Scientist: The target is a thioredoxin-like protein in the BshC interaction network, with this sequence: MKEITTDQEWHDLFKQSDDGPVLLLKHSTTCPISAEAYDEFQSFINSSNENAHTYAMVKVIESRPVSNLISEELGVKHESPQLFILDKKQVKWVDSHFSITKKKIEKALA

The starting design is an 83-residue minibinder: SEELKRRKLRELMALLKAVKNDPNVDRAAVVRRVRKVAREMKREAGVDFSQADKAERRVKQGGLEREDVLEYVKAIMTVIADQ

Predicted structure:
Amino acid sequence: MKEITTDQEWHDLFKQSDDGPVLLLKHSTTCPISAEAYDEFQSFINSSNENAHTYAMVKVIESRPVSNLISEELGVKHESPQLFILDKKQVKWVDSHFSITKKKIEKALA
Amino acid sequence: SEELKRRKLRELMALLKAVKNDPNVDRAAVVRRVRKVAREMKREAGVDFSQADKAERRVKQGGLEREDVLEYVKAIMTVIADQ
Repeated sequence: MKEITTDQEWHDLFKQSDDGPVLLLKHSTTCPISAEAYDEFQSFINSSNENAHTYAMVKVIESRPVSNLISEELGVKHESPQLFILDKKQVKWVDSHFSITKKKIEKALA
Repeated sequence: SEELKRRKLRELMALLKAVKNDPNVDRAAVVRRVRKVAREMKREAGVDFSQADKAERRVKQGGLEREDVLEYVKAIMTVIADQ
């Protein structure tokens, strides 16, 4: 799972969604809800076959300008935690808070 | 502040786990404590908890059922987390 911290890294990640699904987690390091979502996402990644997708996260407090830019450019209200599946520069799926589970991520990619 | 948010979320998570895992937990006390946290966040940080009103009504009307209390605690936590 790659951490992005700059506007350029976000734009590169967004462009990379043309080459396959990009999973991006908005993560708060001080939030126990986000800690559980992070563990669910990592569990999904660990069970994934051969890096089938691109996996990234942004720390919403430490990298707040990037976190705000993502919400602005995608037109999606900020929530934390929030997990995006981007494909072909589109939001294929988004979910937030307690709803972010390994099972739901698997279903969204099926 | 982020420290206030962190402290309140950690407290609420402990209450959530207690309701979830402890059949002897005092759910009325949990609800009272959660409401106090919400009032403190409203006072200290101006947080609007109107999104949690439905869940709050259910705990008041529903006799403190485990699932209703869980949904109320989660609703309050979600509002704080999004700040």

How does it sit?

Colleague: Helices 1 and 4 face the target. On helix 1, binder Glu2 meets target Ile61, Arg6 meets Thr30, Leu9 covers Cys31 and Pro32, Met13 lies against Pro32 and Ile33, and Leu16 reaches Phe98. On helix 4, binder Lys74 leans on target Phe98, Met77 on Ile33 and Phe98, and Thr78 on His97. Binder Asp82 hydrogen-bonds to target His97 and the Ser80 backbone, beside the similarly charged Glu79. All structures and outcomes here come from computation, not experiment.

Scientist: Call the best design so far the reference, and build each candidate on it. How does K74L+D82N change affinity?

Colleague: It is predicted to lower it sharply. Binder Lys74 lay on target Phe98, and Asp82 bonded to Ser80 and His97. With both charges removed, the binder cannot be placed reliably, so its contacts offer no explanation.

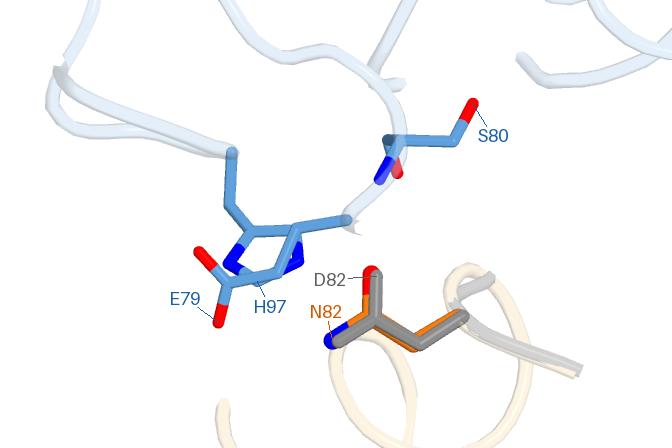
D82N, laid onto the earlier design's pose near target Glu79, Ser80 and His97, with the old side chain gray, the new one orange and target residues blue. Each close-up shows one of several predicted models, with close polar atoms joined by dashes; the text follows the consensus of the predictions, so the two can differ.

Scientist: What is the expected affinity change for L9G+T78I?

Colleague: An increase, and this becomes the reference. Binder Gly9 only grazes target Pro32, and Met13 leaves Ile33, but Ile78 reaches target Phe98 as well as His97. The binder's Gln83 backbone also gains a hydrogen bond to target Arg64. A nonpolar side chain plausibly suits those rings, though neither change is isolated.

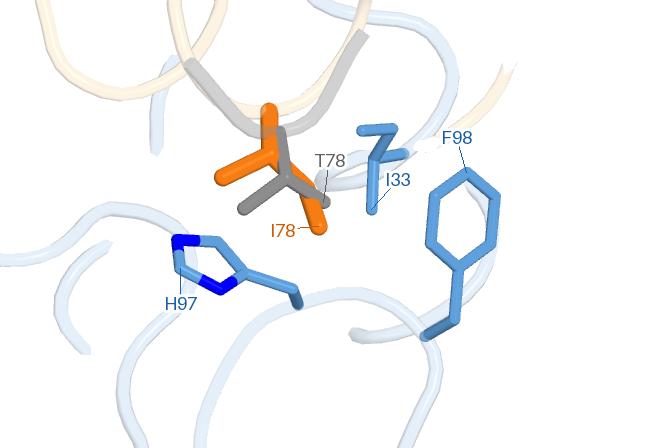
T78I with target Ile33, His97 and Phe98.

Scientist: How is the thermodynamic favourability of binding affected by I78L+D82S?

Colleague: It drops steeply in the prediction. Binder Leu78 adds target Ile33 to its contacts, and Lys17 forms a salt bridge with target Glu36. However, the short Ser82 loses aspartate's hydrogen bonds, and the bond to target Arg64 goes too. Either change could be responsible.

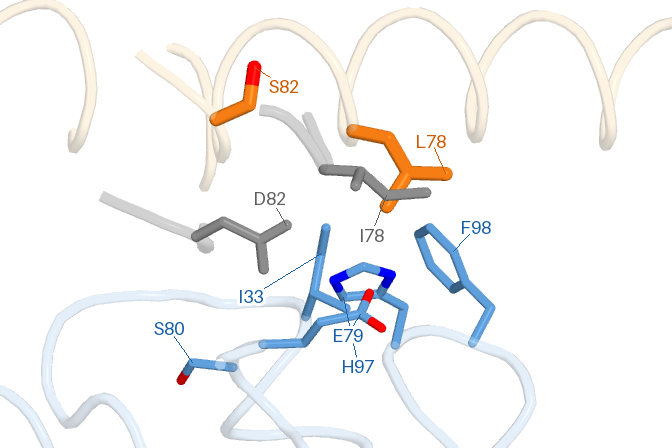
I78L+D82S with target Ile33, Glu79, Ser80, His97 and Phe98.

Scientist: How does E2L+M13I change affinity?

Colleague: It is predicted to lower it. On helix 1, Leu2 keeps target Ile61 and adds Thr30, while Ile13 touches target Pro32 as methionine did. The contacts don't explain the decline.

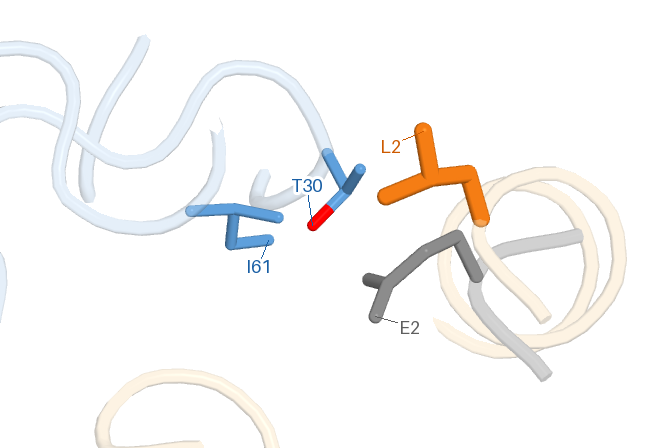
E2L with target Thr30 and Ile61.

Scientist: What affinity change is expected for M13K+D82N?

Colleague: A large decrease. Binder Lys13 still meets target Pro32, but brings a charge to a nonpolar ring. Asn82 retains the hydrogen bonds to target Ser80 and His97 while losing aspartate's packing. Both changes make the binder more positive, which may matter.

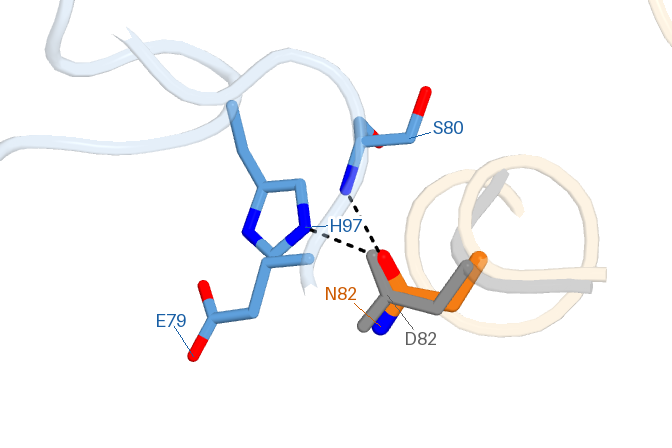
D82N with target Glu79, Ser80 and His97.

Scientist: How does I78L alone affect the favourability of binding?

Colleague: Predicted favourability falls a long way. Binder Ile78 rested against target His97 and Phe98, whereas leucine yields no dependable binding arrangement. The two are equal in size and similarly nonpolar, so I infer that shape matters here.

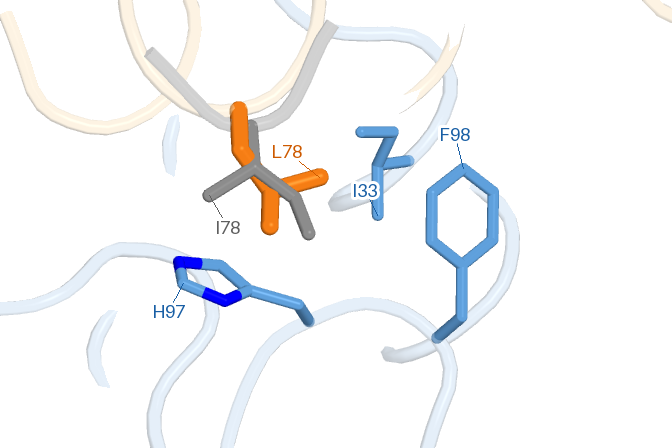
I78L with target Ile33, His97 and Phe98.

Scientist: And how does D82N alone change affinity?

Colleague: It is predicted to lower it greatly. Binder Asn82 still touches target Glu79 and bonds to Ser80 and His97, even adding a backbone hydrogen bond to His78. Removing a negative charge beside Glu79 might seem helpful, and the contacts don't account for the loss. Perhaps a charged carboxylate accepts stronger hydrogen bonds here than a neutral amide does.

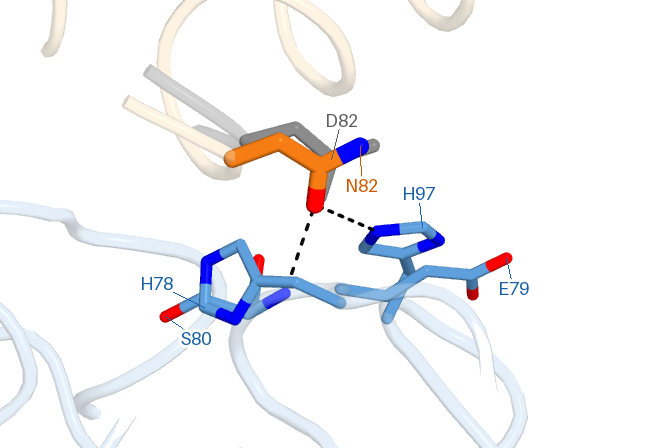
D82N with target His78, Glu79, Ser80 and His97.

Scientist: What is the expected affinity change for R6E?

Colleague: An increase, so Glu6 joins the reference. This helix 1 residue lies against target Thr30 just as arginine did. With no new contact to explain the gain, the charge reversal or the shorter side chain may suit the surroundings.

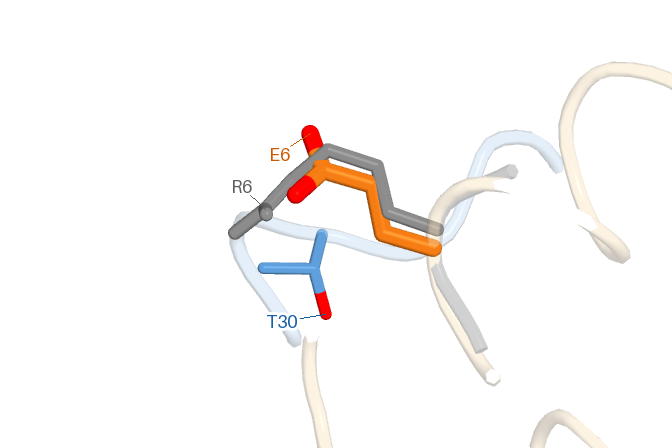
R6E with target Thr30.

Scientist: How is the favourability of binding affected by G9L+L70I?

Colleague: It goes up in the prediction, and both changes carry forward. Where glycine barely reached target Pro32, the restored Leu9 covers Cys31 and Pro32, though binder Gln83 loses its bond to target Arg64. Position 70 on helix 4 has no lasting target contact either way. Leucine's packing and greater helix propensity are plausible causes, but L70I could contribute.

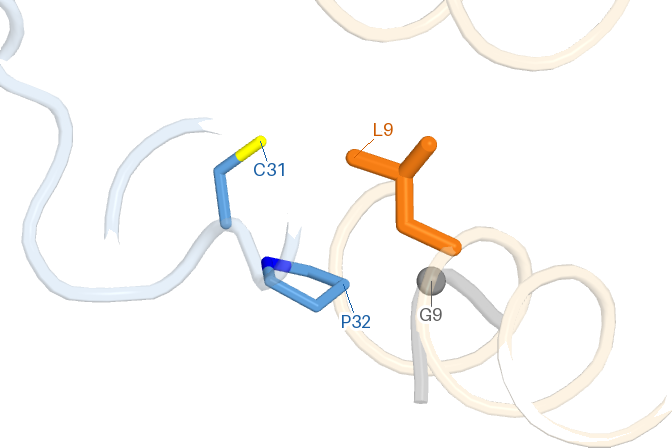
G9L with target Cys31 and Pro32.

Scientist: How does M13W+D82Y change affinity?

Colleague: It lowers computed affinity sharply. Binder Trp13 keeps target Pro32 and trades Ile33 for Ala35 and a hydrogen bond to Glu36. Tyr82 meets target Ile33 and bonds to His97, but loses Ser80. The binder shifts, gaining salt bridges from its Lys20 to target Glu36 and Glu40 while helix 1 loses contacts with Thr30, Cys31 and Ile61. The bulky rings may force that move.

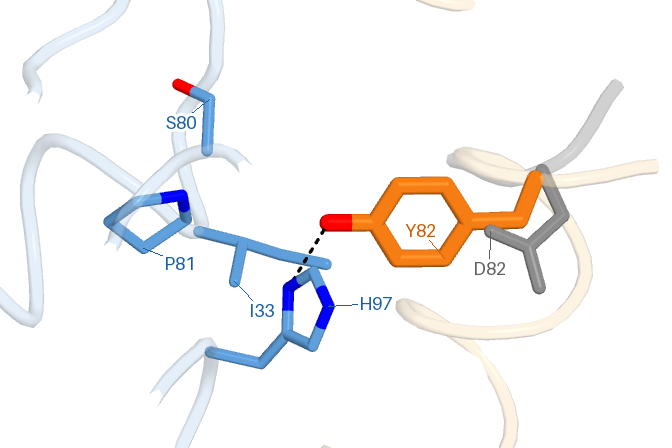
D82Y with target Ile33, Ser80, Pro81 and His97, the old binder laid onto the new pose.

Scientist: What affinity change is expected for R27K+D82N?

Colleague: A large decrease. Position 27 on helix 2 stays positive and has no persistent target contact. Of aspartate's interactions, binder Asn82 keeps only the hydrogen bond to target His97. Given its earlier effect alone, D82N is the likelier cause.

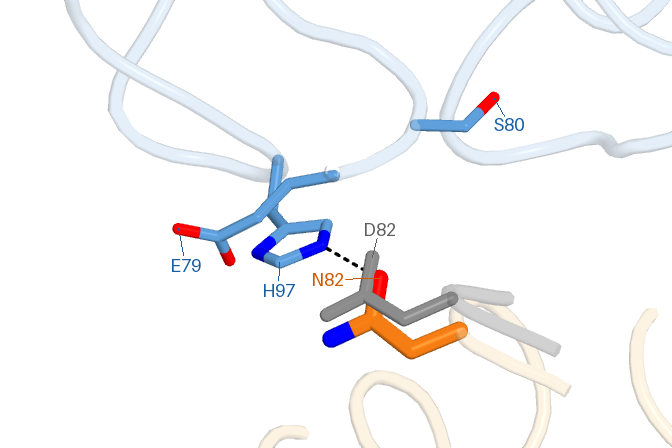
D82N with target Glu79, Ser80 and His97.

Scientist: How is the thermodynamic favourability of binding affected by R10F+M13H?

Colleague: It is essentially unaffected in the prediction, so the reference stays. Binder Arg10 only brushed target Thr30 and Pro32, whereas Phe10 settles against Pro32. His13 keeps target Pro32 and exchanges Ile33 for a hydrogen bond to Glu36. These helix 1 positions may be tolerant, or a gain may cancel a loss.

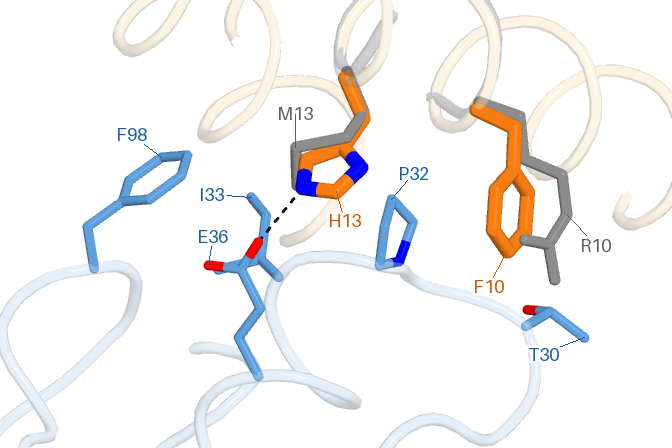
R10F+M13H with target Thr30, Pro32, Ile33, Glu36 and Phe98.

Scientist: How does M13A+K74Y change affinity?

Colleague: It is predicted to lower it greatly, and no trustworthy placement emerges. Alanine may be too short to replace binder Met13 on target Pro32 and Ile33, and tyrosine may fit against Phe98 less well than lysine, but their effects cannot be separated.

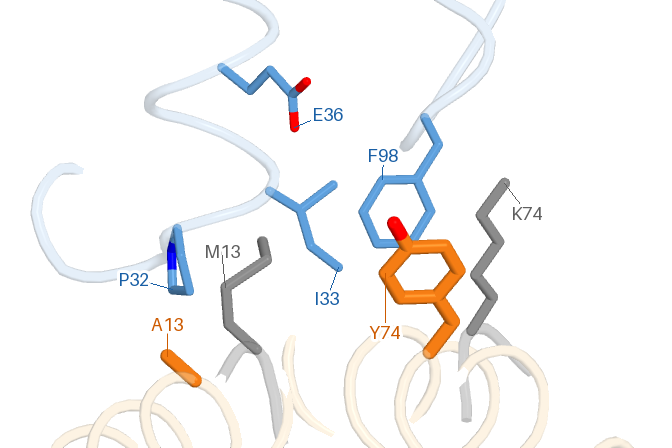
M13A+K74Y with target Pro32, Ile33, Glu36 and Phe98.

Scientist: What is the expected affinity change for R10E+K74T?

Colleague: A large decrease. Binder Glu10 only skims target Pro32, and Thr74 still meets Phe98. That ring loses binder Ile78 and gains Met13, while the bond from Gln83 to target Arg64 returns. A short, branched residue at 74 may disturb the packing around Phe98, though the charge reversal at 10 could also count.

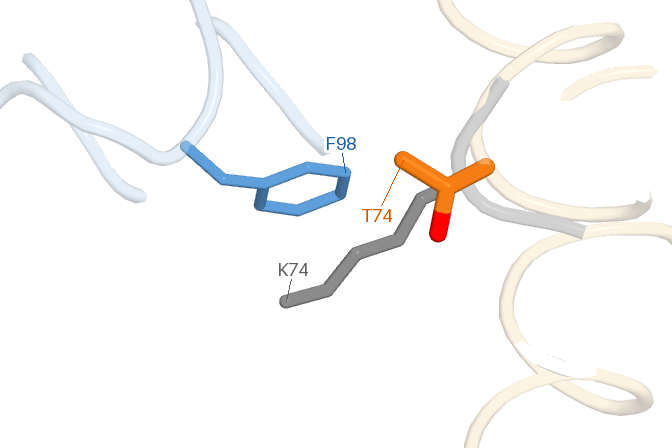
K74T with target Phe98.

Scientist: How does A14G affect the favourability of binding?

Colleague: Predicted favourability is about the same, and the reference keeps Ala14. Neither residue makes a sustained target contact from this spot on helix 1, which may be why losing the methyl group matters little.

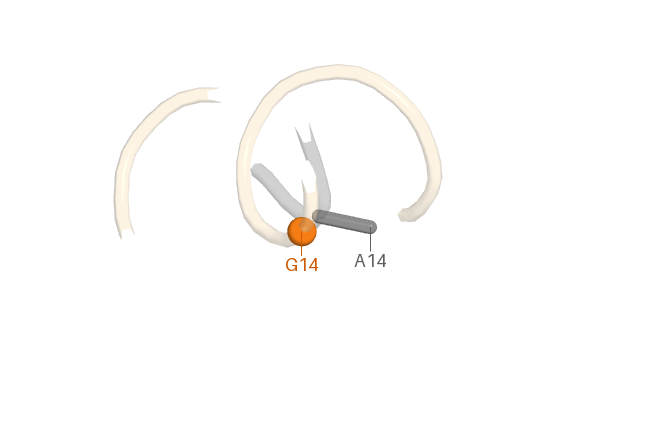
A14G, with no target residue near enough to draw.

Scientist: How does E6V+Q51M change affinity?

Colleague: It lowers modelled affinity. Binder Val6 keeps the contact with target Thr30, but Leu9 comes away from Cys31. Position 51 on helix 3 stays out of the interface. Arginine, glutamate and valine all reach Thr30, so glutamate's charge may be what distinguishes it, although Q51M clouds this comparison.

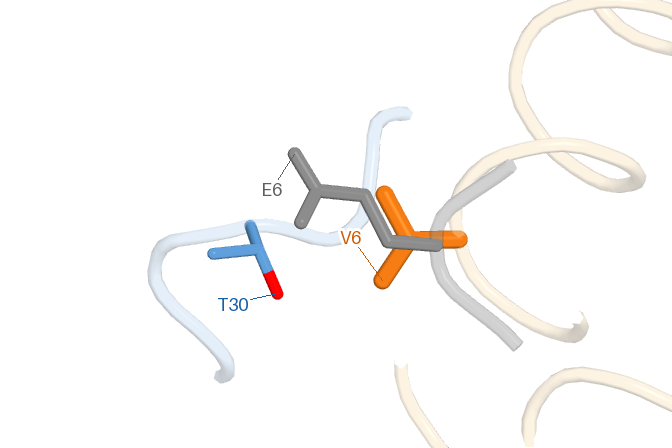
E6V with target Thr30.

Scientist: What affinity change is expected for L9V+I78T?

Colleague: A large decrease. Binder Val9 keeps target Pro32 but swaps Cys31 for Ile33. Thr78 still touches target His97 and Phe98, with a smaller, more polar side chain. Both changes remove nonpolar surface, so looser packing is a reasonable inference.

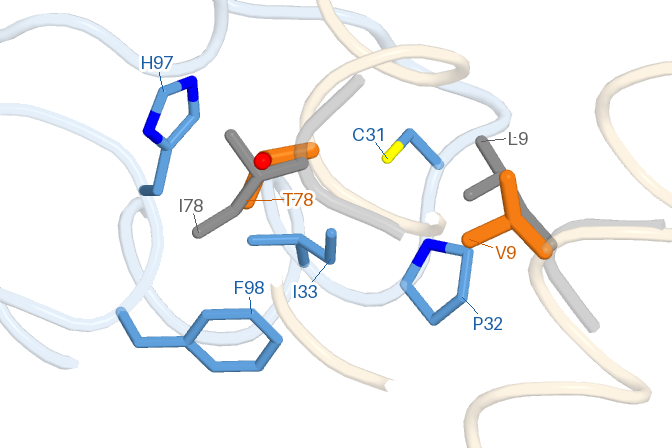
L9V+I78T with target Cys31, Pro32, Ile33, His97 and Phe98.

Scientist: How is the favourability of binding affected by K74R+D82Q?

Colleague: It falls steeply in the prediction. Binder Arg74 preserves the positive charge and the contact with target Phe98. Gln82 loses aspartate's hydrogen bonds and scarcely meets target Glu79 and His97, while helix 1 loses contacts with Ile61 and Cys31. That fits a need for aspartate, without clearing arginine.

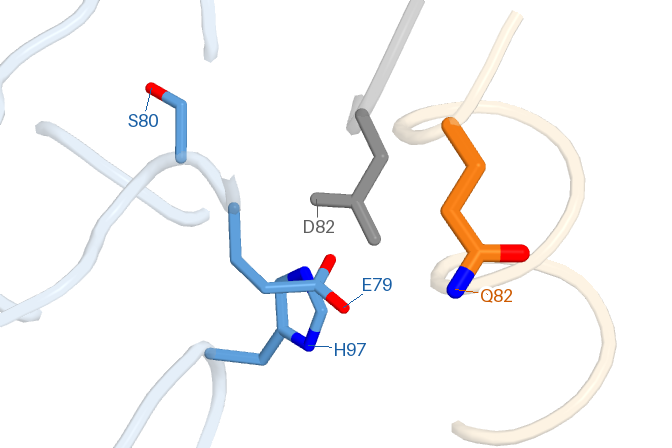
D82Q with target Glu79, Ser80 and His97.

Scientist: How does L9V+A81S change affinity?

Colleague: It is predicted to lower it greatly. On helix 4, Ala81 lightly touched target Cys31, Ile33 and Ser80. Ser81 hydrogen-bonds to the Ser80 backbone, and binder Gln83 regains target Arg64, but Val9 holds only Pro32. Both Val9 candidates lose that position's contact with Cys31, suggesting that leucine's reach matters, though taking serine's hydroxyl out of water could also be costly.

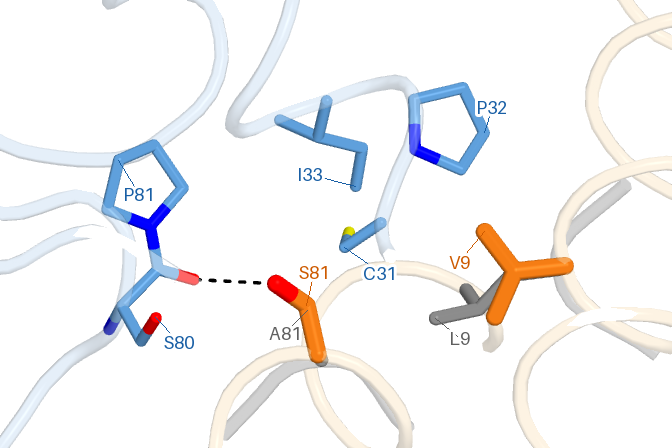
L9V+A81S with target Cys31, Pro32, Ile33, Ser80 and Pro81.

Scientist: Which design comes out best overall?

Colleague: The one carrying R6E+L70I+T78I relative to the start, with Leu9 restored. It is predicted to bind far better than the starting design, and its interface is modelled with confidence.

Its sequence is: SEELKERKLRELMALLKAVKNDPNVDRAAVVRRVRKVAREMKREAGVDFSQADKAERRVKQGGLEREDVIEYVKAIMIVIADQ

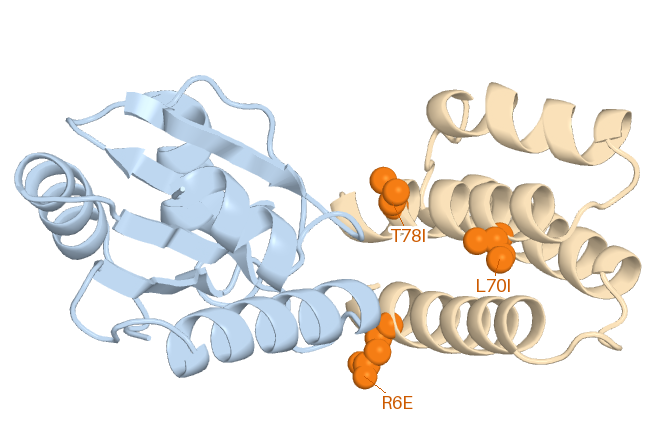
The whole final complex, with the target pale blue, the binder pale orange and the side chains changed by R6E+L70I+T78I as orange spheres.

Scientist: So what does this target want from a binder?

Colleague: The predictions favor nonpolar packing over target Cys31, Pro32, Ile33 and Phe98, with an aspartate bonding to His97 and the Ser80 backbone. Single changes give the firmest evidence: binder Asp82 over asparagine, Ile78 over leucine, and Glu6 over arginine. Paired changes suggest keeping Leu9 against target Cys31 and Pro32, and Lys74 against Phe98.

Binder Met13 covers target Pro32 and Ile33, though histidine is tolerated there alongside Phe10. Binder Leu16 and Met77 also contact Phe98, but no candidate varies them, and Ile70's own contribution is unknown.

The predictions argue against replacing Asp82, shortening Leu9 to valine, or putting bulky rings at both 13 and 82. They also discourage trading existing interactions for extra hydrogen bonds or salt bridges, since several candidates gain those and still fare far worse.